Antibody Fv design against a Parasutterella phage tail assembly protein

The target was a phage tail assembly protein from Parasutterella, or possibly one domain of it. Its site combined helical surfaces with adjoining loops.

Target sequence: MKYEFFKPYKFEDKEYSEIELDLDGLRGSDIESAMIQVEDLTKMGQRIPTAASWKFLAARASKLPVEFFTNLPARDWLKLSGIVSPFFDS

Starting Fv: VH: QVQLVESGGGVVQPGRSLRLSCAASGFTISKYAMHWVRQAPGKGLEWVAVMLARFGLTDYVDSVKGRFTISRDNSKNTLYLQMNRLRAEDTAVYYCARAEPDSPFPDEDLPVYAIGVWGQGTTVTVSS VL: DIQMTQSPSSLSASVGDRVTITCRASQGIDFYLGWYQQKPGKAPKRLIYAAIFLQSGVPSRFSGSGSGTEFTLTISSVQPEDFVTYYCLQDYYYPLTFGGGTKVEIK

A model of the two together, with the target as the first chain:
Amino acid sequence: MKYEFFKPYKFEDKEYSEIELDLDGLRGSDIESAMIQVEDLTKMGQRIPTAASWKFLAARASKLPVEFFTNLPARDWLKLSGIVSPFFDS
Amino acid sequence: QVQLVESGGGVVQPGRSLRLSCAASGFTISKYAMHWVRQAPGKGLEWVAVMLARFGLTDYVDSVKGRFTISRDNSKNTLYLQMNRLRAEDTAVYYCARAEPDSPFPDEDLPVYAIGVWGQGTTVTVSS
Amino acid sequence: DIQMTQSPSSLSASVGDRVTITCRASQGIDFYLGWYQQKPGKAPKRLIYAAIFLQSGVPSRFSGSGSGTEFTLTISSVQPEDFVTYYCLQDYYYPLTFGGGTKVEIK
């Protein structure tokens, strides 16, 4: 899908008005990898995913670095977190 | 009208058990992450446990693992906290809480954020 | 576990003062921070969600700022009903953890 920013977003000297998220192309291994990036593997007994995992999954779906999503303006952060987070709270 | 009502608190001796209930109304309990939070007398807030919406996955603060069990009965729209082997340090007001979506965007509820709706609490006192 | 350091633990203010309360996270938590108000004998009430967004029905004198590790709750002009206790909560990673609280007292 395409996501359009509220205002052009500058990241690493490039300006973005939109990005492409390939959410339909995600595999179970992508979801697992995103969860691992948030949680310490040594503590994975009954540890559960959090919505915070969304930025690692978004990075995989867009082929952008996770810092792209960490540094979003708050309104875009909120919107993008809402689009991606349902993959973890199913 | 969204409402959470806790019950089942009381005075018990160390080593005994209690089961707390949280009756939910105005929403379907299995559609939201549900939490228990406690507050010892004169102290701050401490998160105790969560049960996630869809698959009912759970997690606990380390001090209660193996002793407390969060559960729900969807037919009664009720959340439970089974508290076994109670200790004096478990003395607190126990709150049931629900995730509450909100959004600055018109006509949108964004992803579930942690605790936003609280019950009135039920008091548990563990003393000899 | 993520430690939330809330400061100050208490403060004194007069009606109309600007009040600032700070929480610091032991690691980055993005915007996964809420601010709560608790009146004596009552359940907490959420004021701010996602670090910066005002909960519906909360007066606009409350605002939140920050992301990552440093977060601030500001009351632009303290009212008589605001002399109560405030907590931050991180919901980035389980276990969820509250700050130690800030009691705002009338001078």

Every structure was computed, and every effect came from comparing predicted interfaces, with nothing measured. Numbering runs sequentially along each chain; binder residues are marked VH or VL, and unmarked residues belong to the target.

1. The first round changed VL F to Q at position 31, where the ring lay against A74 and W77. Predicted binding persisted essentially unchanged, and the starting design remained the running best. Glutamine touched and hydrogen-bonded to W77, perhaps offsetting the lost A74 contact.

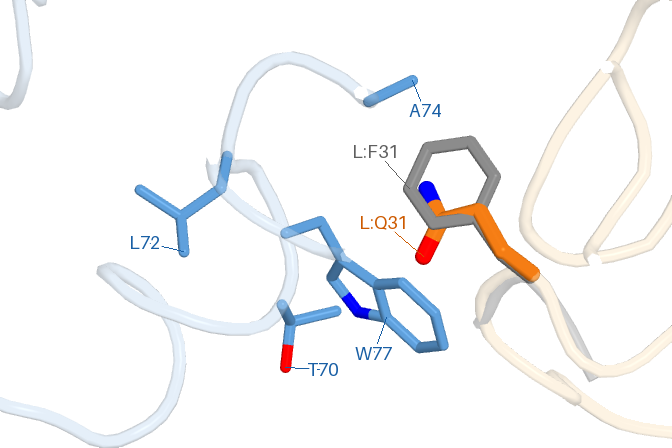
VL F to Q at position 31 near A74 and W77, with the old side chain gray, the new orange and target residues blue. Here and below, any dashes link polar atoms that lie close in one sampled model; the text goes by what most predictions agree on, which may be fewer bonds.

2. VH D to W at position 59 and E to Y at 108 accompanied VL Y to L at 94. The acids had paired with R47 and K79, respectively; the tyrosine had contacted R47, I48 and T50. The variant was predicted to bind less strongly than the running best. No reliable pose emerged, though removing salt bridges may have contributed.

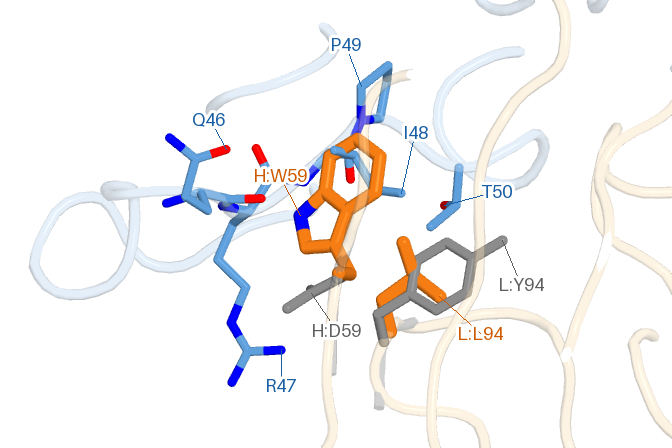
VL Y to L at 94 and VH D to W at 59, overlaid on the earlier pose near R47 and I48.

3. VL Y to I at position 93 replaced a ring that grazed V38 and T50. This change tightened modelled binding and was carried forward. Isoleucine settled against T42, M44 and Q46, suggesting that a compact, branched side chain suited this surface.

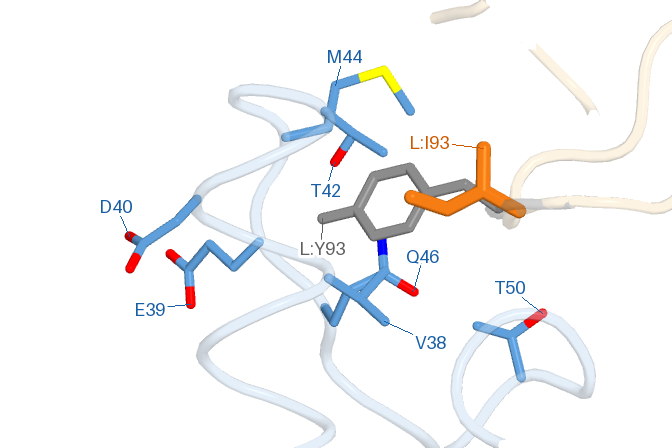
VL Y to I at 93 beside T42, M44 and Q46.

4. VH R to M at position 54 and L to I at 57 altered contacts of D89 and I48, respectively. VL Y to I at 32 replaced a ring touching A51, A52, W54 and W77. The predicted association was weaker than in the running best. Packing on I48, A51 and W77 survived and methionine reached S90, but lost hydrogen bonds to D89, A51 and W54 may have mattered.

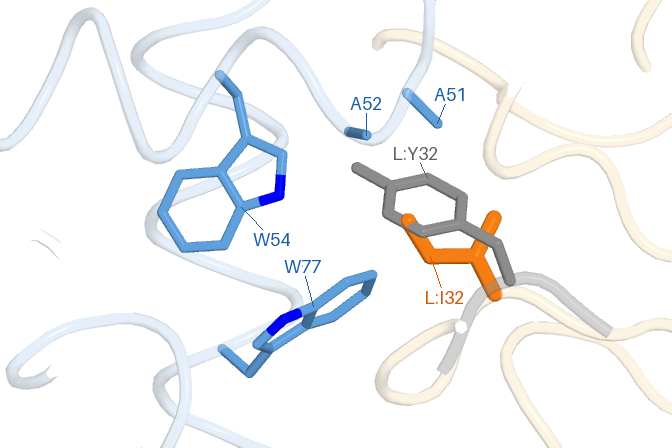
VL Y to I at 32 beside A51, W54 and W77.

5. VH D to N at position 59 and F to L at 105 joined VL F to P at 53. The originals had touched, respectively, I48; R75, L78 and K79; and L78. The combination greatly worsened predicted binding. Its pose was uncertain, leaving reduced aromatic cover of L78 a tentative explanation.

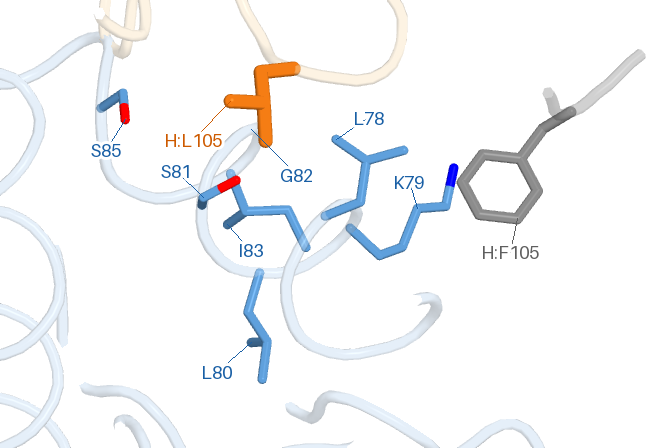
VH F to L at 105, overlaid on the earlier pose near L78 and K79.

6. VH Y to Q at position 32 and D to P at 109, neither in steady contact, accompanied VL F to W at 53, against L78. The computed interaction became much stronger, making this the running best. Tryptophan spanned A74, R75 and L78, proline grazed G82 and I83, and glutamine made no steady contact. Broader aromatic packing or a stiffer CDR-H3 could have helped.

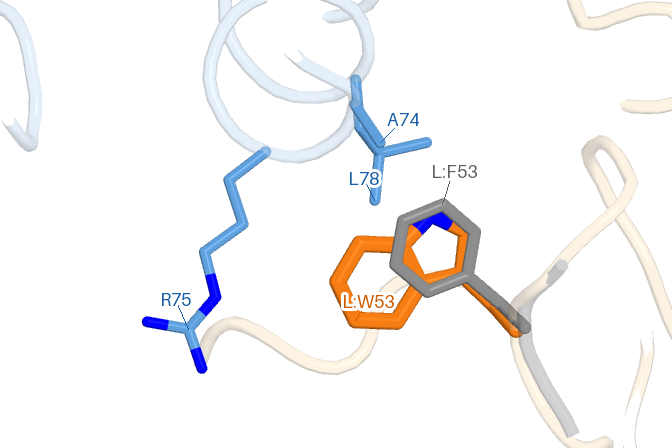
VL F to W at 53 beside A74, R75 and L78.

7. VH L to M at position 57, against I48, joined VH E to Q at 100, without steady contact, and VL D to V at 91, grazing A51. Predicted binding deteriorated. Methionine added P49, but VH R54 and VH F55 lost backbone hydrogen bonds to D89, possibly the greater cost.

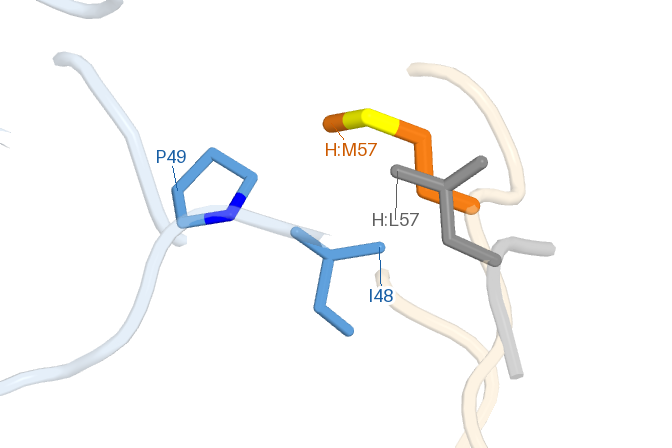
VH L to M at 57 beside I48 and P49.

8. VH R to M at position 54 and P to V at 109 accompanied VL F to N at 31. Arginine had bonded to D89, proline had brushed G82 and I83, and phenylalanine had covered A74 and W77. The variant was expected to bind far less strongly. Without a dependable pose, the contacts offered no explanation.

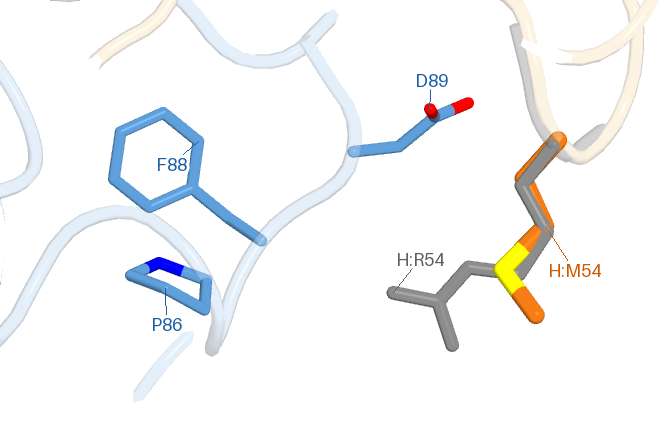
VH R to M at 54, overlaid on the earlier pose near D89.

9. VH received L to E at position 52, R to S at 54 and G to K at 56. Leucine had touched I48, D89 and S90; arginine had bonded to D89, which glycine skimmed. Together the changes sharply loosened modelled binding. Glutamate hydrogen-bonded to T50, but serine and lysine made little contact and VH F55 released D89. An acid may have been ill suited to lie by I48 and the acidic D89.

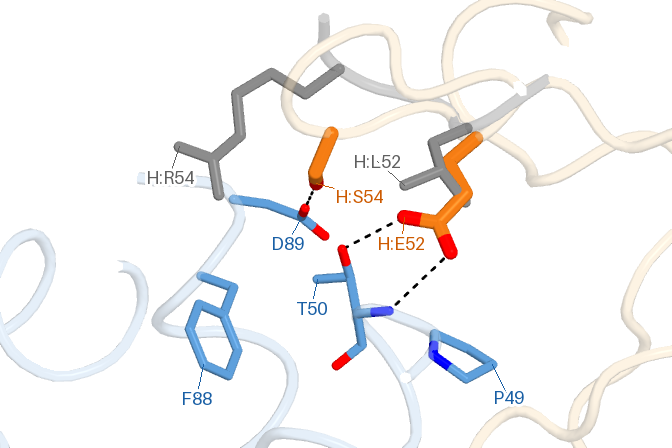
VH L to E at 52 and R to S at 54 near T50 and D89, with the old binder overlaid on the new pose.

10. VH Y to G at position 113 removed a ring on L78. VL W to F at 53 and I to F at 93 replaced residues touching A74, R75 and L78, and T42, M44, Q46 and T50, respectively. The predicted association was far weaker. Glycine lost contact, VL F53 missed R75, and VL F93 traded T50 for V38 while VL Q27 lost its bond to T42. Any of these losses could have contributed.

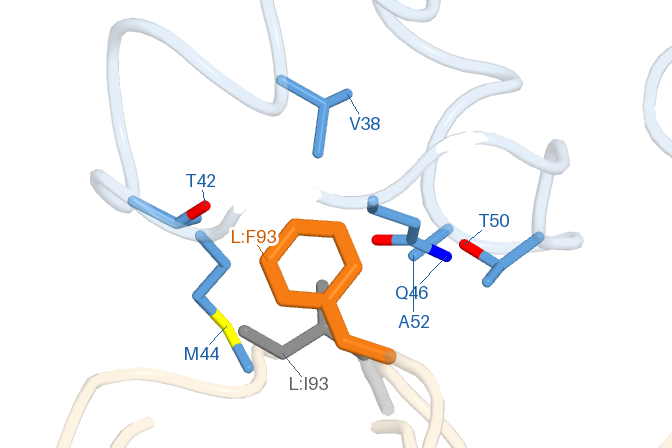
VL I to F at 93 beside V38, T42, M44 and Q46.

11. VL Y to F at position 92 altered a residue hydrogen-bonded to K55 and, through its backbone, to A51 and A52. This left predicted binding about the same and was not retained. The backbone bonds and A52 packing persisted, suggesting that the hydroxyl's bond to K55 was dispensable.

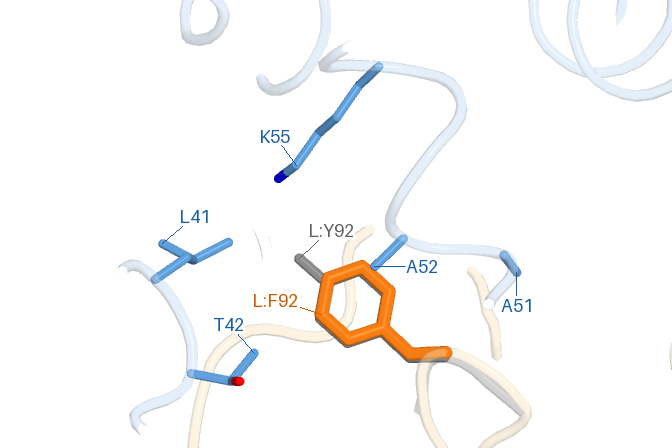
VL Y to F at 92 beside A51, A52 and K55.

12. VH F to V at position 55 and D to N at 59 joined VL Y to I at 32. Their respective partners had been D89; R47 and I48; and A51, W54 and W77. Relative to the running best, the computed interaction was much weaker. The pose shifted: valine disengaged, asparagine met M44, and isoleucine kept A51 and W77. Losing the D89 bonds and R47 salt bridge plausibly unseated CDR-H2.

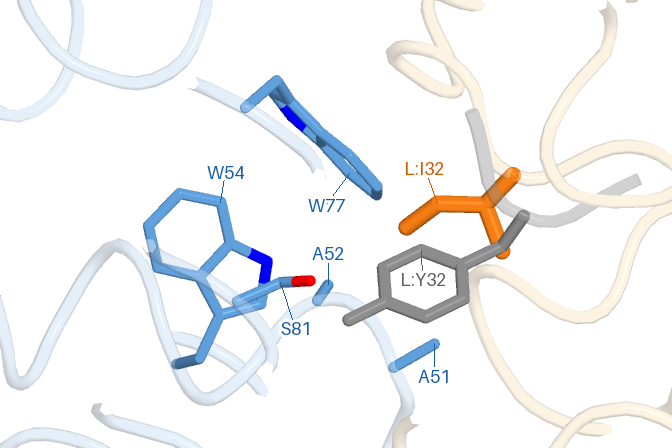
VL Y to I at 32 beside A51, W54 and W77.

13. VH P to I at position 111, on L78, accompanied VL Y to S at 32, which touched A51, W54 and W77, and VL D to V at 91, grazing A51. Predicted binding improved, and all three were carried forward. The new residues made little contact, so direct packing did not explain the gain. Perhaps neighbours settled better, since VH Y113 moved from L78 to A51 and VL Y92 gained a backbone bond to T50.

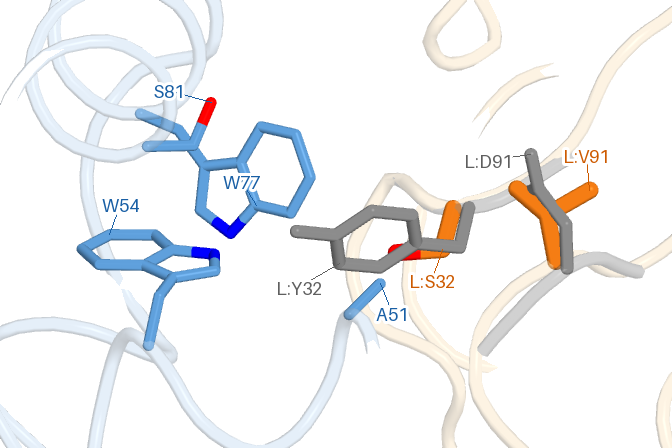
VL Y to S at 32 and D to V at 91 near A51 and W77.

14. VH D to E at position 59 joined VL W to H at 53 and Y to Q at 94. Aspartate had engaged R47 and I48; tryptophan A74, R75 and L78; and tyrosine Q46, I48 and T50. The variant was predicted to bind far less strongly. It could not be placed reliably; conserving charge perhaps failed to compensate for lost aromatic surface.

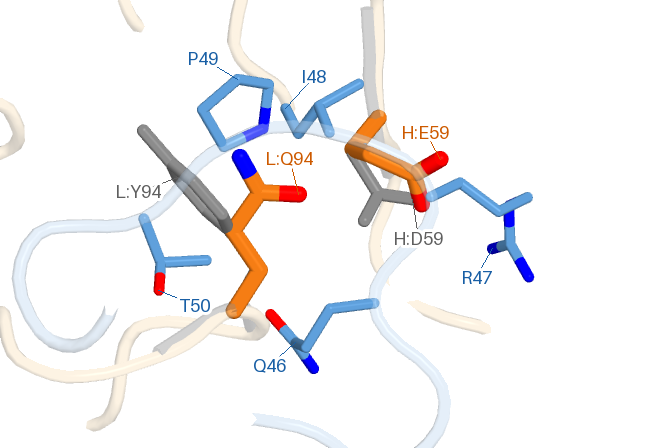
VL Y to Q at 94 and VH D to E at 59, overlaid on the earlier pose near R47 and I48.

15. VH L to F at position 52, against I48, D89 and S90, accompanied VH A to Y at 53, skimming D89 and S90, and VL Y to F at 49, skimming L78. These changes loosened modelled binding. VH F52 touched I48 and P49, VH Y53 hydrogen-bonded to D89, and VL F49 still grazed L78. Added bulk may have displaced other residues, which lost contacts with T42, M44 and I48.

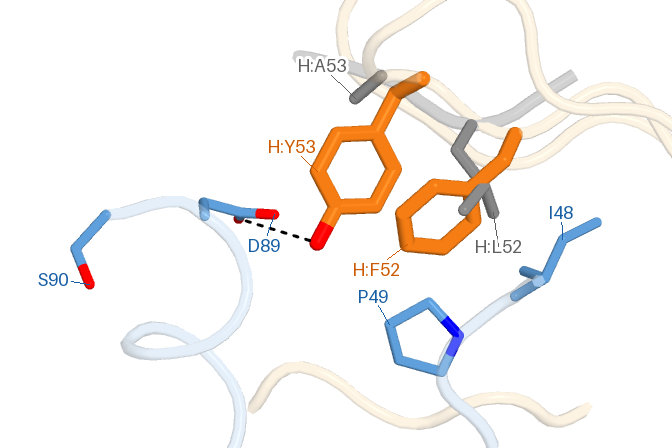
VH L to F at 52 and A to Y at 53 near I48 and D89.

16. VH F to S at position 55 and F to G at 105 joined VL Y to W at 92. Their respective partners had been D89; F6, R75, L78 and K79; and T50, A51, A52 and K55. The predicted association was weaker. Serine bonded to D89 and tryptophan added L41 and T42, but glycine's lost packing and the broken salt bridge from VH E108 to K79 possibly outweighed this.

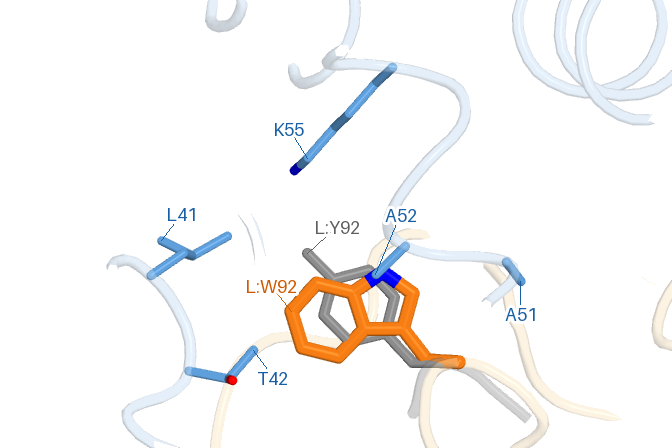
VL Y to W at 92 beside L41, T42 and A52.

17. VL I to Y at position 93 restored the starting residue where isoleucine touched T42, M44, Q46 and T50. This greatly worsened predicted binding. Tyrosine missed Q46, VL I2 lost M44 and VL Q27 lost its T42 bond, suggesting that the ring held neighbours away from the target.

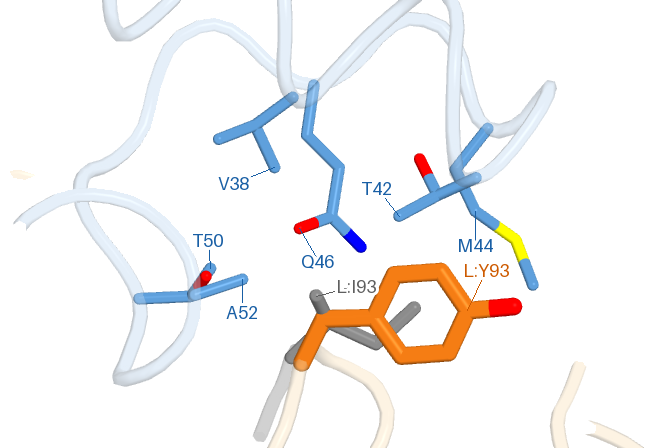
VL I to Y at 93 beside T42, M44 and Q46.

18. VL received D to E at position 30, Y to G at 49 and I to L at 52. Aspartate had engaged K55 and W77, tyrosine had grazed L78, and isoleucine had rested on A74. The computed interaction became weaker. Glutamate kept the K55 salt bridge and hydrogen-bonded to W77, but glycine disengaged, leucine only brushed A74 and VL I93 lost T50, so poorer packing was a plausible cause.

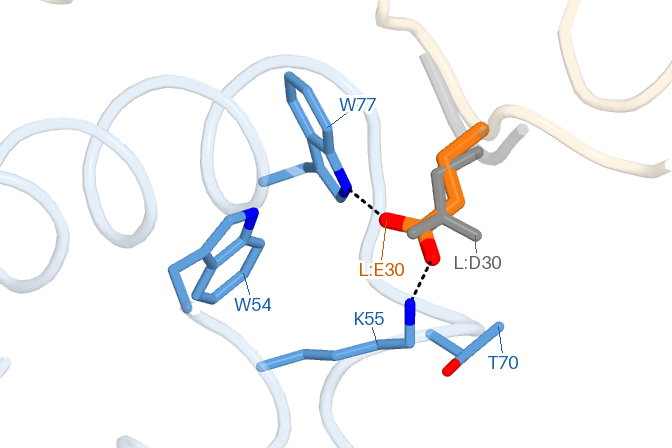
VL D to E at 30 beside K55 and W77.

The best design arose in round 13 and included the changes from rounds 3 and 6. Its interface was confidently modelled, and its predicted binding far exceeded that of the start.

Final Fv: VH: QVQLVESGGGVVQPGRSLRLSCAASGFTISKQAMHWVRQAPGKGLEWVAVMLARFGLTDYVDSVKGRFTISRDNSKNTLYLQMNRLRAEDTAVYYCARAEPDSPFPDEPLIVYAIGVWGQGTTVTVSS VL: DIQMTQSPSSLSASVGDRVTITCRASQGIDFSLGWYQQKPGKAPKRLIYAAIWLQSGVPSRFSGSGSGTEFTLTISSVQPEDFVTYYCLQVYIYPLTFGGGTKVEIK

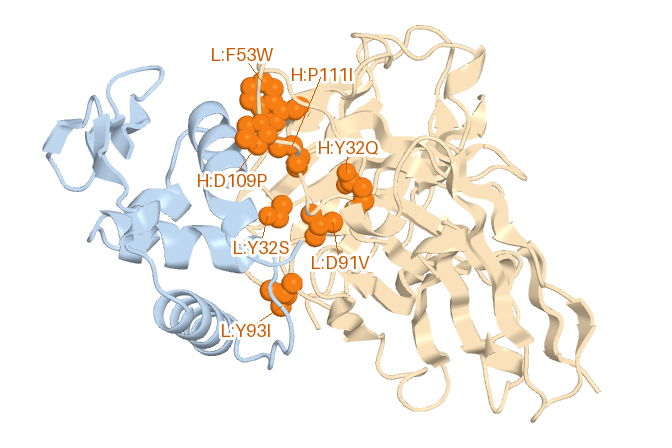
The final complex, with target pale blue, binder pale orange and side chains differing from the start as orange spheres.

The predictions most clearly favored compact, branched isoleucine over tyrosine at VL 93, against T42, M44 and Q46. At VL 92, either tyrosine or phenylalanine supported backbone bonds to A51 and A52, and VL 31 tolerated glutamine.

Other preferences rested on combined changes and were less certain. The predictions favored large aromatics, VL W53 and VH F105, around L78, and hydrophobic packing on I48 from VH L52, VH L57 and VL Y94. They favored acids at VH 59, VH 108 and VL 30, facing R47, K79 and K55, and backbone bonds from VH R54 and VH F55 to D89. Small serine suited VL 32 alongside VL V91 and VH I111. They disfavored charge or extra bulk around VH 52, glycine in place of contacting aromatics, and new local contacts gained at the expense of these anchors.